# Mutating a nanobody against an actinomycete glyoxalase

A phenylalanine on one strand of the target, a glyoxalase from Actinomycetes, marked the binding site. In the starting model, framework and CDR2 side chains of the binder, a 114-residue nanobody, gathered around its ring. All structures and binding effects reported here were computed predictions, not measurements.

Target sequence: MSDGITMLFVETHNWGKTAKFLQRVGFSLDFETDHNSGQLSNGDGAPVFVAEVPESQEPRMGVVVAVPDESVDAELDVVTPFEDTHYGTREMTVRDPDGRTWILRAPK

Starting nanobody: QVQLQESGGGLVQAGGSLRLSCAASGSDLSSHNMGWYRQAPGKQREFVAISFGDKGYYAGSVKGRFTISRDNAKNTVYLQMNSLEPEDTAVYYCNVWYRGTRYWGQGTQVTVSA

Computed backbone of the complex, before any changes:
């Protein structure tokens, strides 16, 4: 079915300030993309992917769920259908019943 | 349960090259992000490279010299290390985050002599 939560995601209006905040909290920077995004991690804990979003978009945070393929339940409230991301994955964004954003990541 | 086995370490002169391999068993990891960390004596473990989706990402200190790749048919990830320097001396560990757990290999020693 799913491989469960594979990482956390954090949206931000300022990649540099958010990455510094996470490092002060105890995360280490693993890598940075050329799109103001990157991964931070903390030992054996779940990794965190941070990405800059436009000022017009409220920055969110949540979870990335690994799914086996792009065949998902038609009843899901789709915000963005599966698409290629700049960091090399296939991801879909859905909304839960309380309006929270979840990312579903399929193999590429 | 996942098991990771590193190989390919050794002693090499500065400027030389090595290729590390990490063979995974216990599960098909072709859809998971596999990576490399390293730890020098007396230092904290640090990120080296990751196969993330269909891309490779690298720590700044190795960018341009190291290349990560994978062979999904063999459930194996590789780290090609070129232009090695003494500062690259460390035990190199392969890892993957799979179903809520981060798995590590036992490590392979890389020693770069001046």
């Amino acid at each position: 079915m799913s491989d469960g939560i594979t990482m956390l995601f954090v949206e931000t209006h300022n990649w540099g300030k958010t990455a510094k905040f996470l490092q002060r909290v105890g995360f280490s920077l693993d890598f940075e993309t050329d799109h103001n995004s990157g991964q931070l991690s903390n030992g054996d804990g779940a990794p965190v992917f941070v990405a800059e979003v436009p000022e017009s978009q409220e920055p969110r945070m949540g979870v990335v769920v690994a799914v086996p393929d792009e065949s998902v339940d038609a009843e899901l409230d789709v915000v963005t259908p599966f698409e290629d991301t700049h960091y090399g994955t296939r991801e879909m964004t859905v909304r839960d019943p309380d309006g929270r954003t979840w990312i579903l990541r399929a193999p590429k | 349960q996942v098991q990771l086995q590193e190989s390919g370490g050794g002693l090499v002169q500065a400027g030389g090259s090595l290729r590390l391999s990490c063979a995974a068993s216990g599960s098909d990891l072709s859809s998971h992000n596999m990576g490399w960390y390293r730890q020098a004596p007396g230092k904290q473990r640090e990120f080296v490279a990751i196969s993330f989706g269909d891309k490779g990402y690298y720590a700044g200190s190795v960018k341009g010299r190291f290349t990560i790749s994978r062979d999904n048919a063999k459930n194996t990830v590789y780290l090609q290390m070129n232009s090695l320097e003494p500062e690259d001396t460390a035990v190199y560990y392969c890892n993957v985050w799979y179903r809520g757990t981060r798995y590590w290999g036992q490590g392979t020693q890389v020693t770069v002599s001046a």

Residues are numbered sequentially along each chain, not by an antibody scheme, and all mutations were in the binder. Each round began from the running best, initially the starting design. Mutations were carried forward only when predicted binding improved.

## Round 1

This round combined K to N at position 55, Y to H at position 57 and R to H at position 99. The takeaway was that predicted binding deteriorated.

In CDR2, N55 still lay against target Y87 and G88, while H57 gave up target T33 and gained a hydrogen bond to the target's Y87 backbone. In CDR3, H99 traded a salt bridge with target D3 for hydrogen bonds to the backbone of D3 and G4. The lost charge pair may have mattered, but no mutation was isolated.

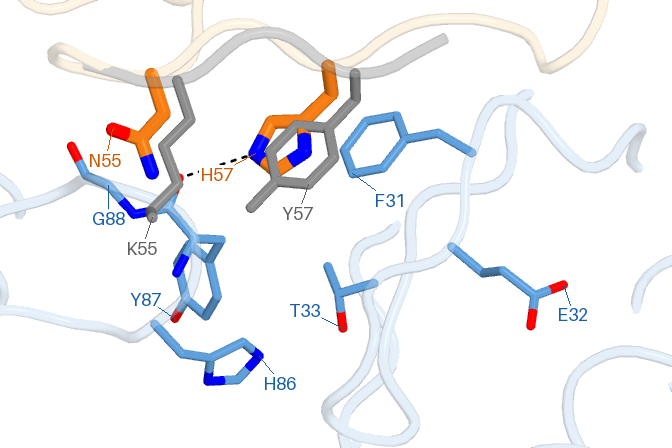
Y to H at position 57 and K to N at position 55 near target F31, T33, Y87 and G88, with old side chains gray, new ones orange and target residues blue. Here and below, any dashes link polar atoms that lie close in one sampled model; the text follows the consensus of the predictions, so the two can differ.

## Round 2

What G to L at position 53 did to predicted binding, relative to the running best, was reduce it sharply. The CDR2 glycine had only grazed target G88 and T89, and the variant could not be placed reliably on the target. The loop may have needed glycine's small size or backbone freedom.

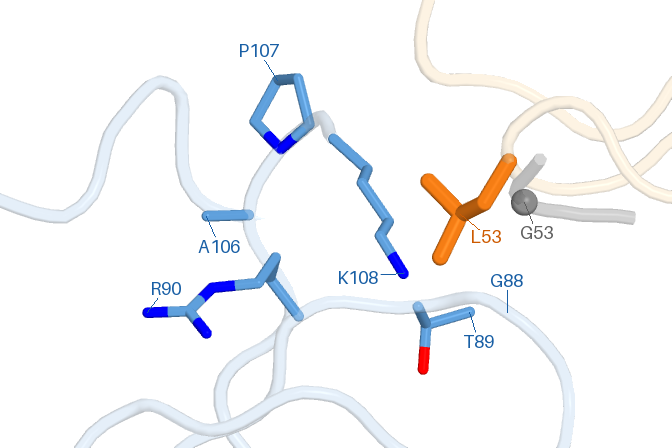
G to L at position 53, laid onto the earlier design's pose, near target G88, T89 and K108.

## Round 3

As for N to H at position 33, the binder ended up with weaker predicted binding. The CDR1 asparagine had made only slight contact with target R105, whereas histidine formed a hydrogen bond to it. The contacts did not explain the decline.

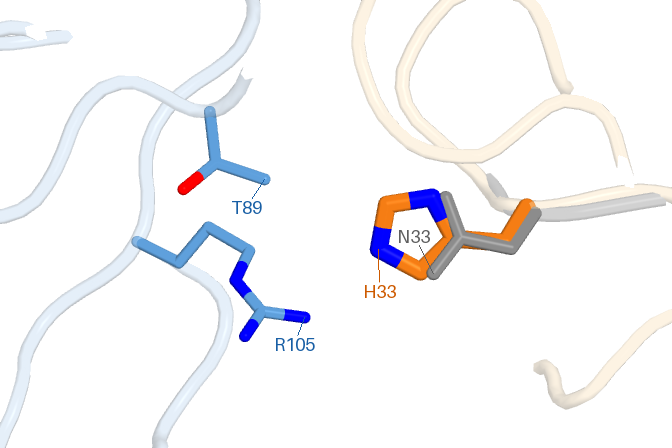
N to H at position 33, with target T89 and R105.

## Round 4

The mutant with S to R at position 31, Y to P at position 57 and Y to E at position 98 was expected to bind far less avidly than the running best. No dependable complex emerged. Binder S31 had rested on target P107, Y57 had covered target F31, T33 and Y87, and Y98 had brushed target D3. Crowding in CDR1, the missing ring in CDR2 and repulsion from D3 were all possible causes.

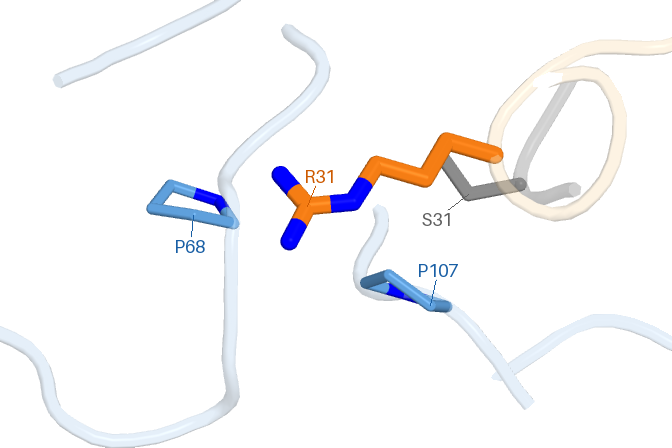
S to R at position 31, laid onto the earlier design's pose, near target P68 and P107.

## Round 5

Predicted affinity following F to Y at position 52 decreased. This CDR2 side chain kept its contacts with target M7, F31, F49, Y87 and T89, and added a hydrogen bond to target R105. Bringing a hydroxyl into such a largely hydrophobic pocket may have cost more than the bond returned.

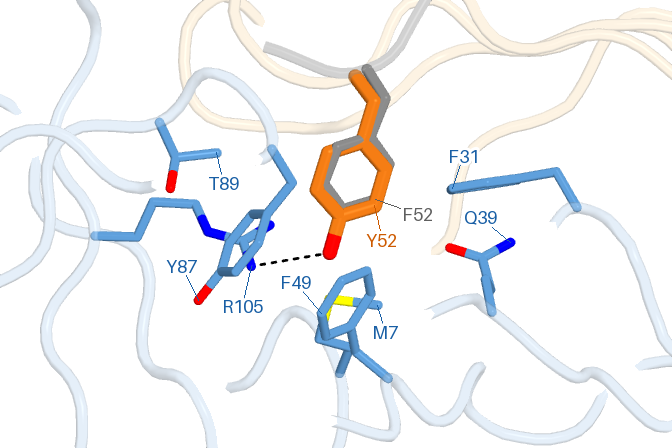
F to Y at position 52 among target M7, F31, F49, Y87 and R105.

## Round 6

The takeaway for D to E at position 54 was a decline in predicted binding. Glutamate preserved this CDR2 residue's salt bridge with target K108 and its backbone hydrogen bond with target G88, but no longer packed against G88. The shorter acid apparently fitted more closely.

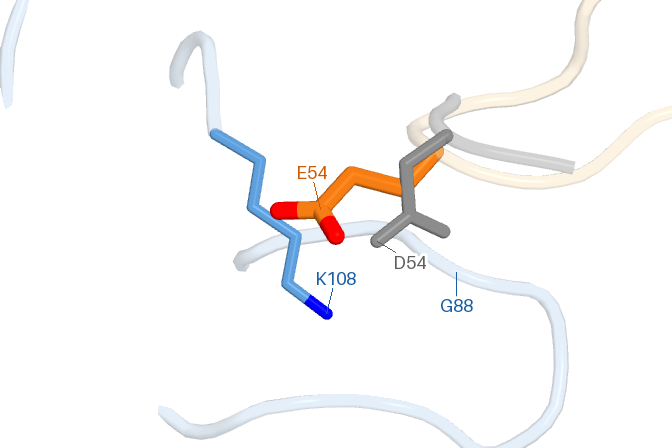
D to E at position 54, with target G88 and K108.

## Round 7

What the N to V variant at position 33 did to modelled binding was weaken it greatly. Its placement on the target was uncertain, which asparagine's faint contact with target R105 did little to explain. With histidine also disfavored, the position seemed to suit a small polar side chain.

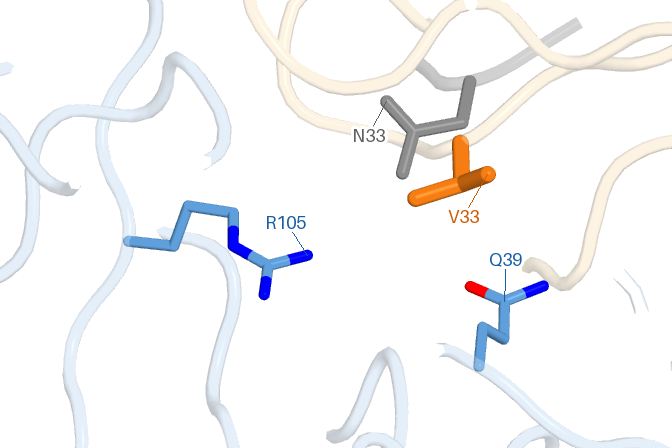
N to V at position 33, with target Q39 and R105.

## Round 8

With S to T at position 31, F to L at position 52 and K to L at position 55, the binder ended up far worse in predicted binding. No credible binding mode was found. The mutations disturbed contacts with target P107, the hydrophobic pocket, and target Y87 and G88, respectively, and their effects could not be separated.

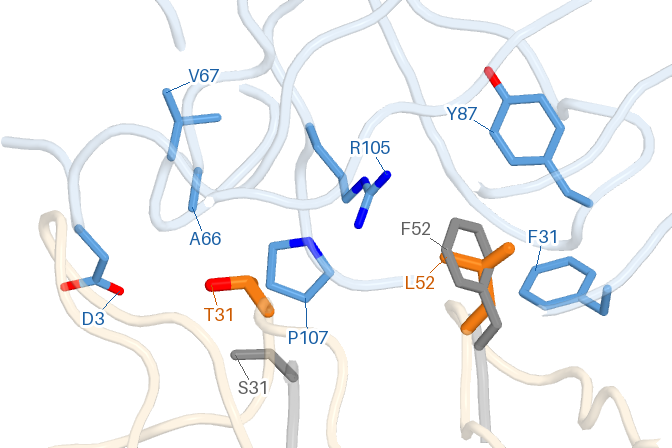
F to L at position 52 and S to T at position 31, with target F31, Y87 and P107.

## Round 9

The mutant carrying D to Q at position 54, K to S at position 55 and R to K at position 99 was expected to bind much less avidly. Its complex was too uncertain to read. Neutral glutamine could not reproduce the salt bridge with target K108, and serine offered less surface to target Y87, although lysine kept a positive charge for target D3.

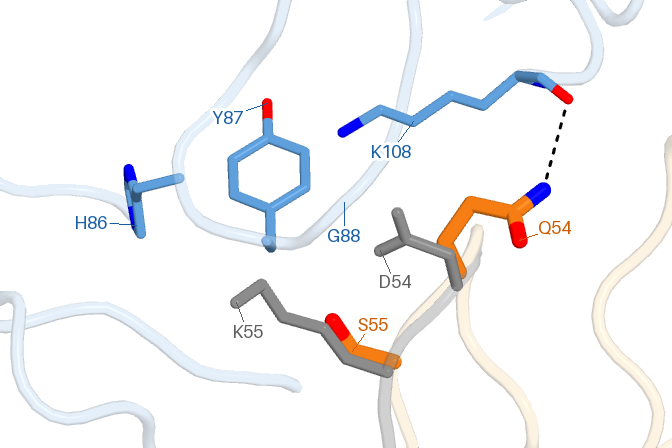
D to Q at position 54 and K to S at position 55, with target Y87, G88 and K108.

## Round 10

Predicted affinity following F to P at position 52, G to V at position 53 and R to D at position 99 fell steeply. The model gave no trustworthy arrangement. Proline removed the ring from the pocket, valine replaced the CDR2 glycine, and aspartate put a like charge where arginine had paired with target D3. Any of these could have contributed.

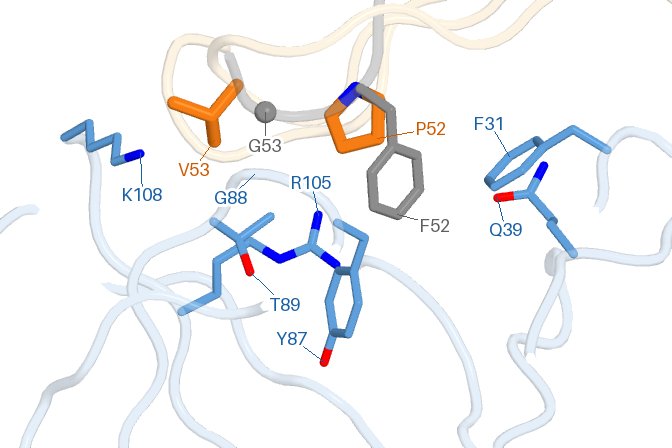
F to P at position 52 and G to V at position 53, with target F31, Y87, G88 and T89.

## Round 11

This round combined G to D at position 53, D to S at position 54 and K to E at position 55. The takeaway was a large deterioration in predicted binding, with no reliable complex. The CDR2 segment facing target Y87, G88 and K108 lost its glycine, its salt-bridging aspartate and its lysine at once. Acids at neighboring positions evidently did not compensate.

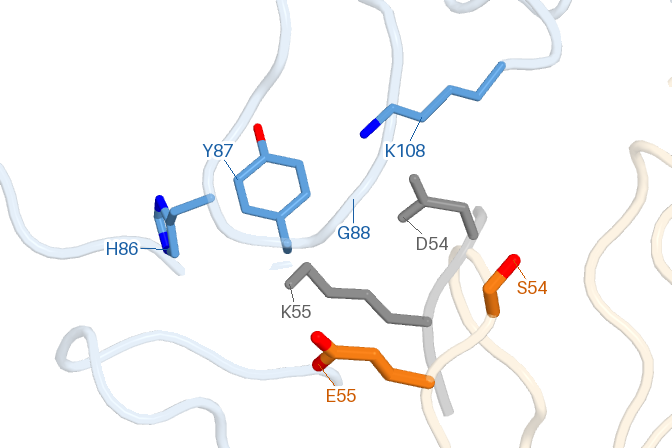
D to S at position 54 and K to E at position 55, with target Y87, G88 and K108.

## Round 12

What G to S at position 53 did to predicted binding was reduce it severely. Even this small side chain, beside target G88 and T89, left the binder without a convincing placement. Together with the leucine result, this suggested a tight space or a backbone turn suited to glycine.

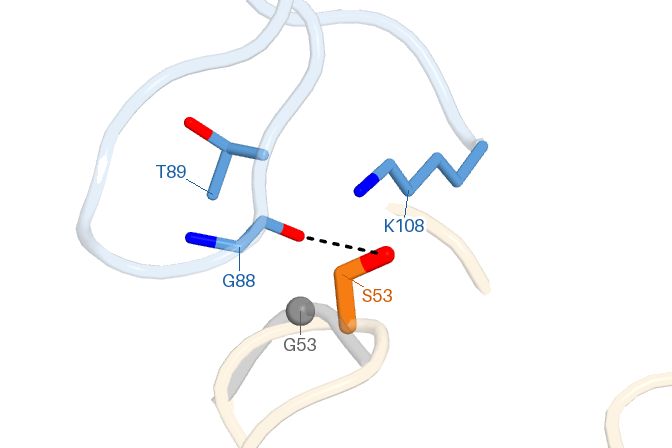
G to S at position 53, with target G88, T89 and K108.

## Round 13

As for D to T at position 28, F to Y at position 52 and R to N at position 102, the binder ended up binding worse in the model. In CDR1, T28 gained only a glancing contact with target D3. Binder Y52, already unfavorable alone, occupied the pocket without bonding to target R105. In CDR3, the shorter N102 still reached target D44 and the G43 backbone, but lost arginine's hydrogen bond to the target's G45 backbone.

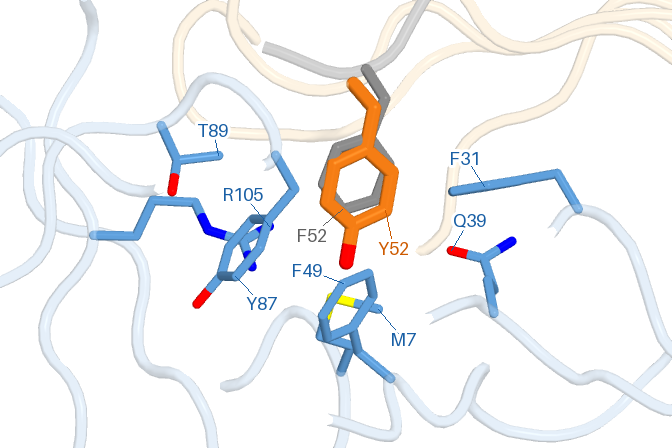
F to Y at position 52, with target M7, F31, F49, Y87 and R105.

## Round 14

The mutant with F to M at position 52, W to F at position 97 and Y to R at position 98 was expected to bind more avidly, and became the running best.

Flexible, nonpolar M52 kept target F31, F49 and Y87 while releasing M7 and T89. In CDR3, F97 covered target T6, G45, A46 and P47 as tryptophan had. Binder R98 turned a marginal contact with target D3 into a salt bridge, alongside that of R99. CDR1 also engaged further: binder S31 met target A106 and hydrogen-bonded to the target's V67 backbone, and binder H32 bonded to target T6. The added charge pair was a plausible contributor, but credit could not be assigned to any one mutation.

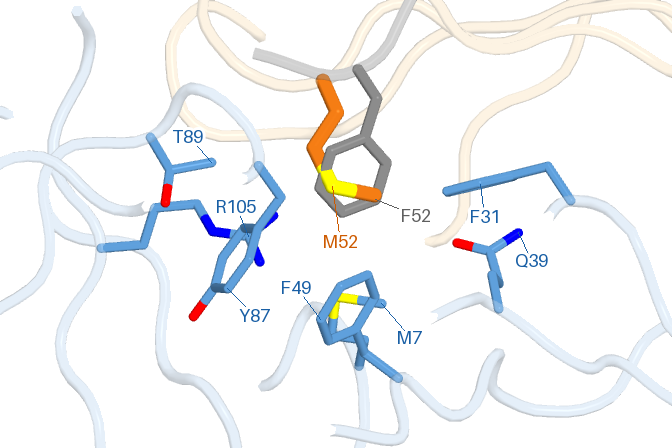
F to M at position 52, with target M7, F31, F49, Y87 and T89.

## Round 15

Predicted affinity following I to S at position 50, K to Y at position 55 and F to I at position 97 dropped far below that of the running best. In CDR2, S50 all but lost isoleucine's contact with target F31, and Y55 lacked lysine's hydrogen bond to the target's H86 backbone. Binder I97 no longer reached target G45. New hydrogen bonds elsewhere apparently did not offset the reduced hydrophobic cover.

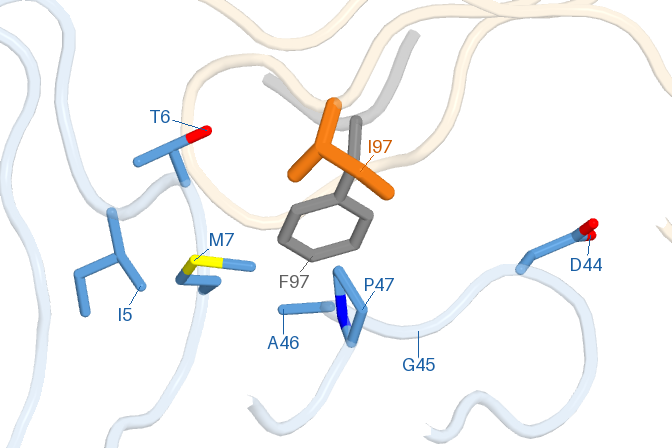
F to I at position 97, with target T6, G45, A46 and P47.

## Round 16

This round combined F to Q at position 97, R to H at position 98 and R to H at position 99. The takeaway was that predicted binding deteriorated greatly.

Polar Q97 lost target G45 and P47. Neither histidine kept a salt bridge with target D3, although H99 bonded to its backbone, and binder H32 lost its hydrogen bonds to target D3 and T6. The loss of both ring and charges probably loosened this side of the interface.

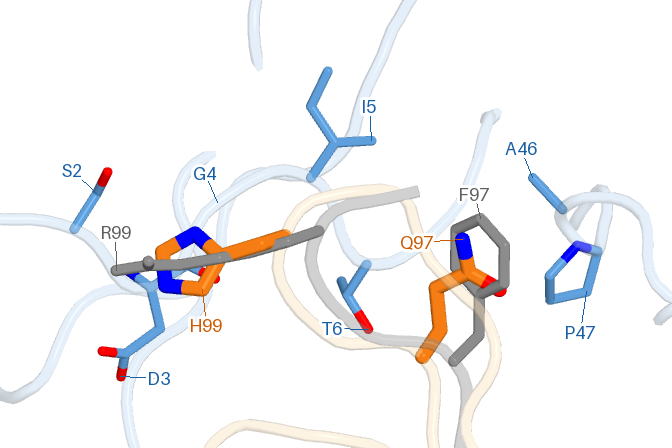
F to Q at position 97 and R to H at position 99, with target D3, T6, A46 and P47.

## Round 17

What F to I at position 97 did to predicted binding on its own was reduce it. Isoleucine retained target T6, A46 and P47 but missed G45, and binder H32 lost its hydrogen bond to target T6. A flat ring seemed to cover this surface better than a branched chain. The milder decline than in round 15 implied that the mutations at positions 50 and 55 had together added to that loss.

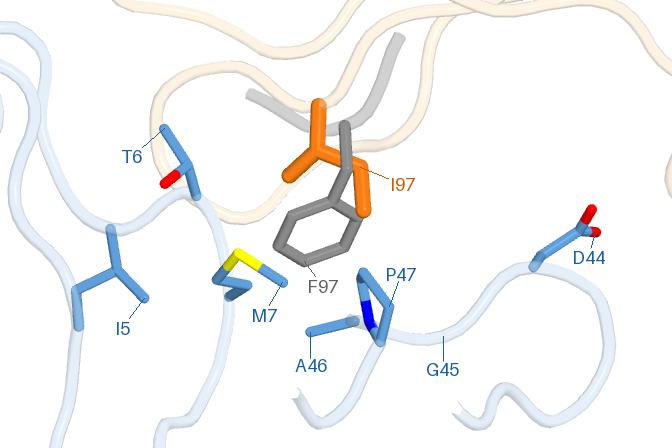
F to I at position 97, with target I5, T6, G45, A46 and P47.

## Round 18

As for S to A at position 31, the binder ended up with stronger predicted binding, and the variant became the running best. Alanine gave up the hydrogen bond to the target's V67 backbone, but added target A66 to its contacts with A106 and P107. Binder H32 also packed against target T6. A methyl group appeared to suit this small nonpolar patch better than a hydroxyl.

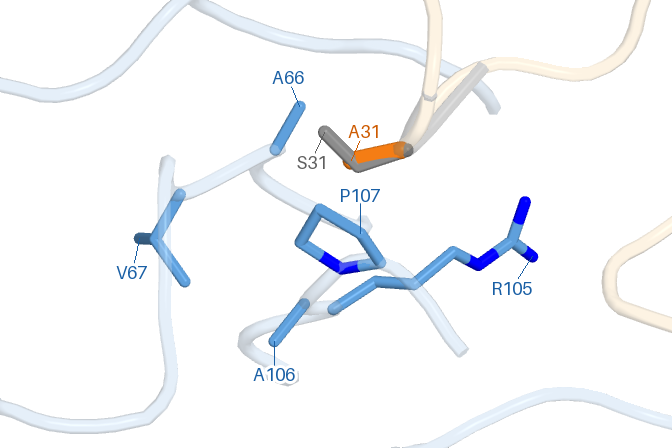
S to A at position 31, with target A66, V67, A106 and P107.

## Round 19

The A to G mutant at position 31 was expected to bind less avidly than the running best. Glycine only skimmed target T6, A66, R105 and P107, and binder S27 lost a hydrogen bond to target D3. This supported the inference that alanine's methyl group filled useful space.

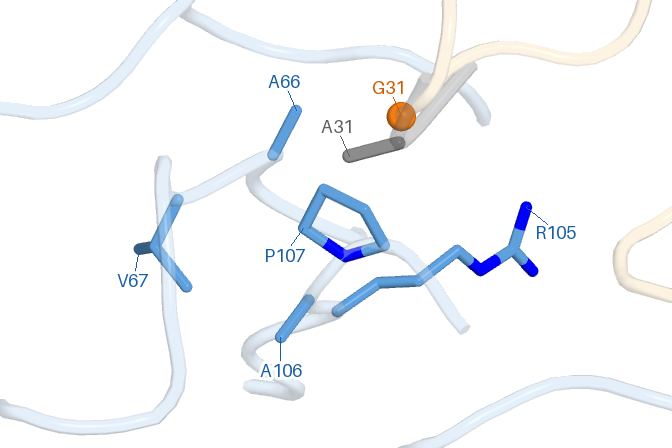
A to G at position 31, with target A66, R105, A106 and P107.

## The final design

The best design overall came from round 18. It carried S to A at position 31, F to M at position 52, W to F at position 97 and Y to R at position 98. It was predicted to bind far better than the starting design, and its interface was modelled with confidence.

Final sequence: QVQLQESGGGLVQAGGSLRLSCAASGSDLSAHNMGWYRQAPGKQREFVAISMGDKGYYAGSVKGRFTISRDNAKNTVYLQMNSLEPEDTAVYYCNVFRRGTRYWGQGTQVTVSA

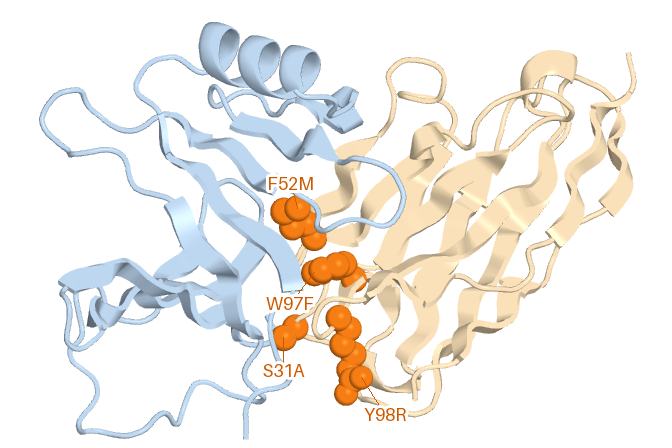
The whole final complex, with the target pale blue, the binder pale orange and side chains that differ from the start as orange spheres.

## What the predictions favored

The predictions favored hydrophobic cover around target F31, F49 and Y87, supplied by binder F47, I50, M52 and Y57. They also favored an aromatic ring at binder position 97 over target T6 and G45 to P47, and alanine at position 31 against target A66, A106 and P107.

Charged and polar contacts surrounded these patches. Binder R98 and R99 paired with target D3, the short acid D54 paired with target K108, and R102 and W104 held the target loop from G43 to G45. The arginines, like M52, were only changed in combination with other mutations, so their individual contributions remained uncertain.

The predictions argued against any replacement tried for binder G53 or N33, and against tyrosine at position 52, glutamate at 54, isoleucine at 97 and glycine at 31. An extra hydrogen bond was a poor guide, since close nonpolar fit and matched charges more often accompanied the better predicted binding.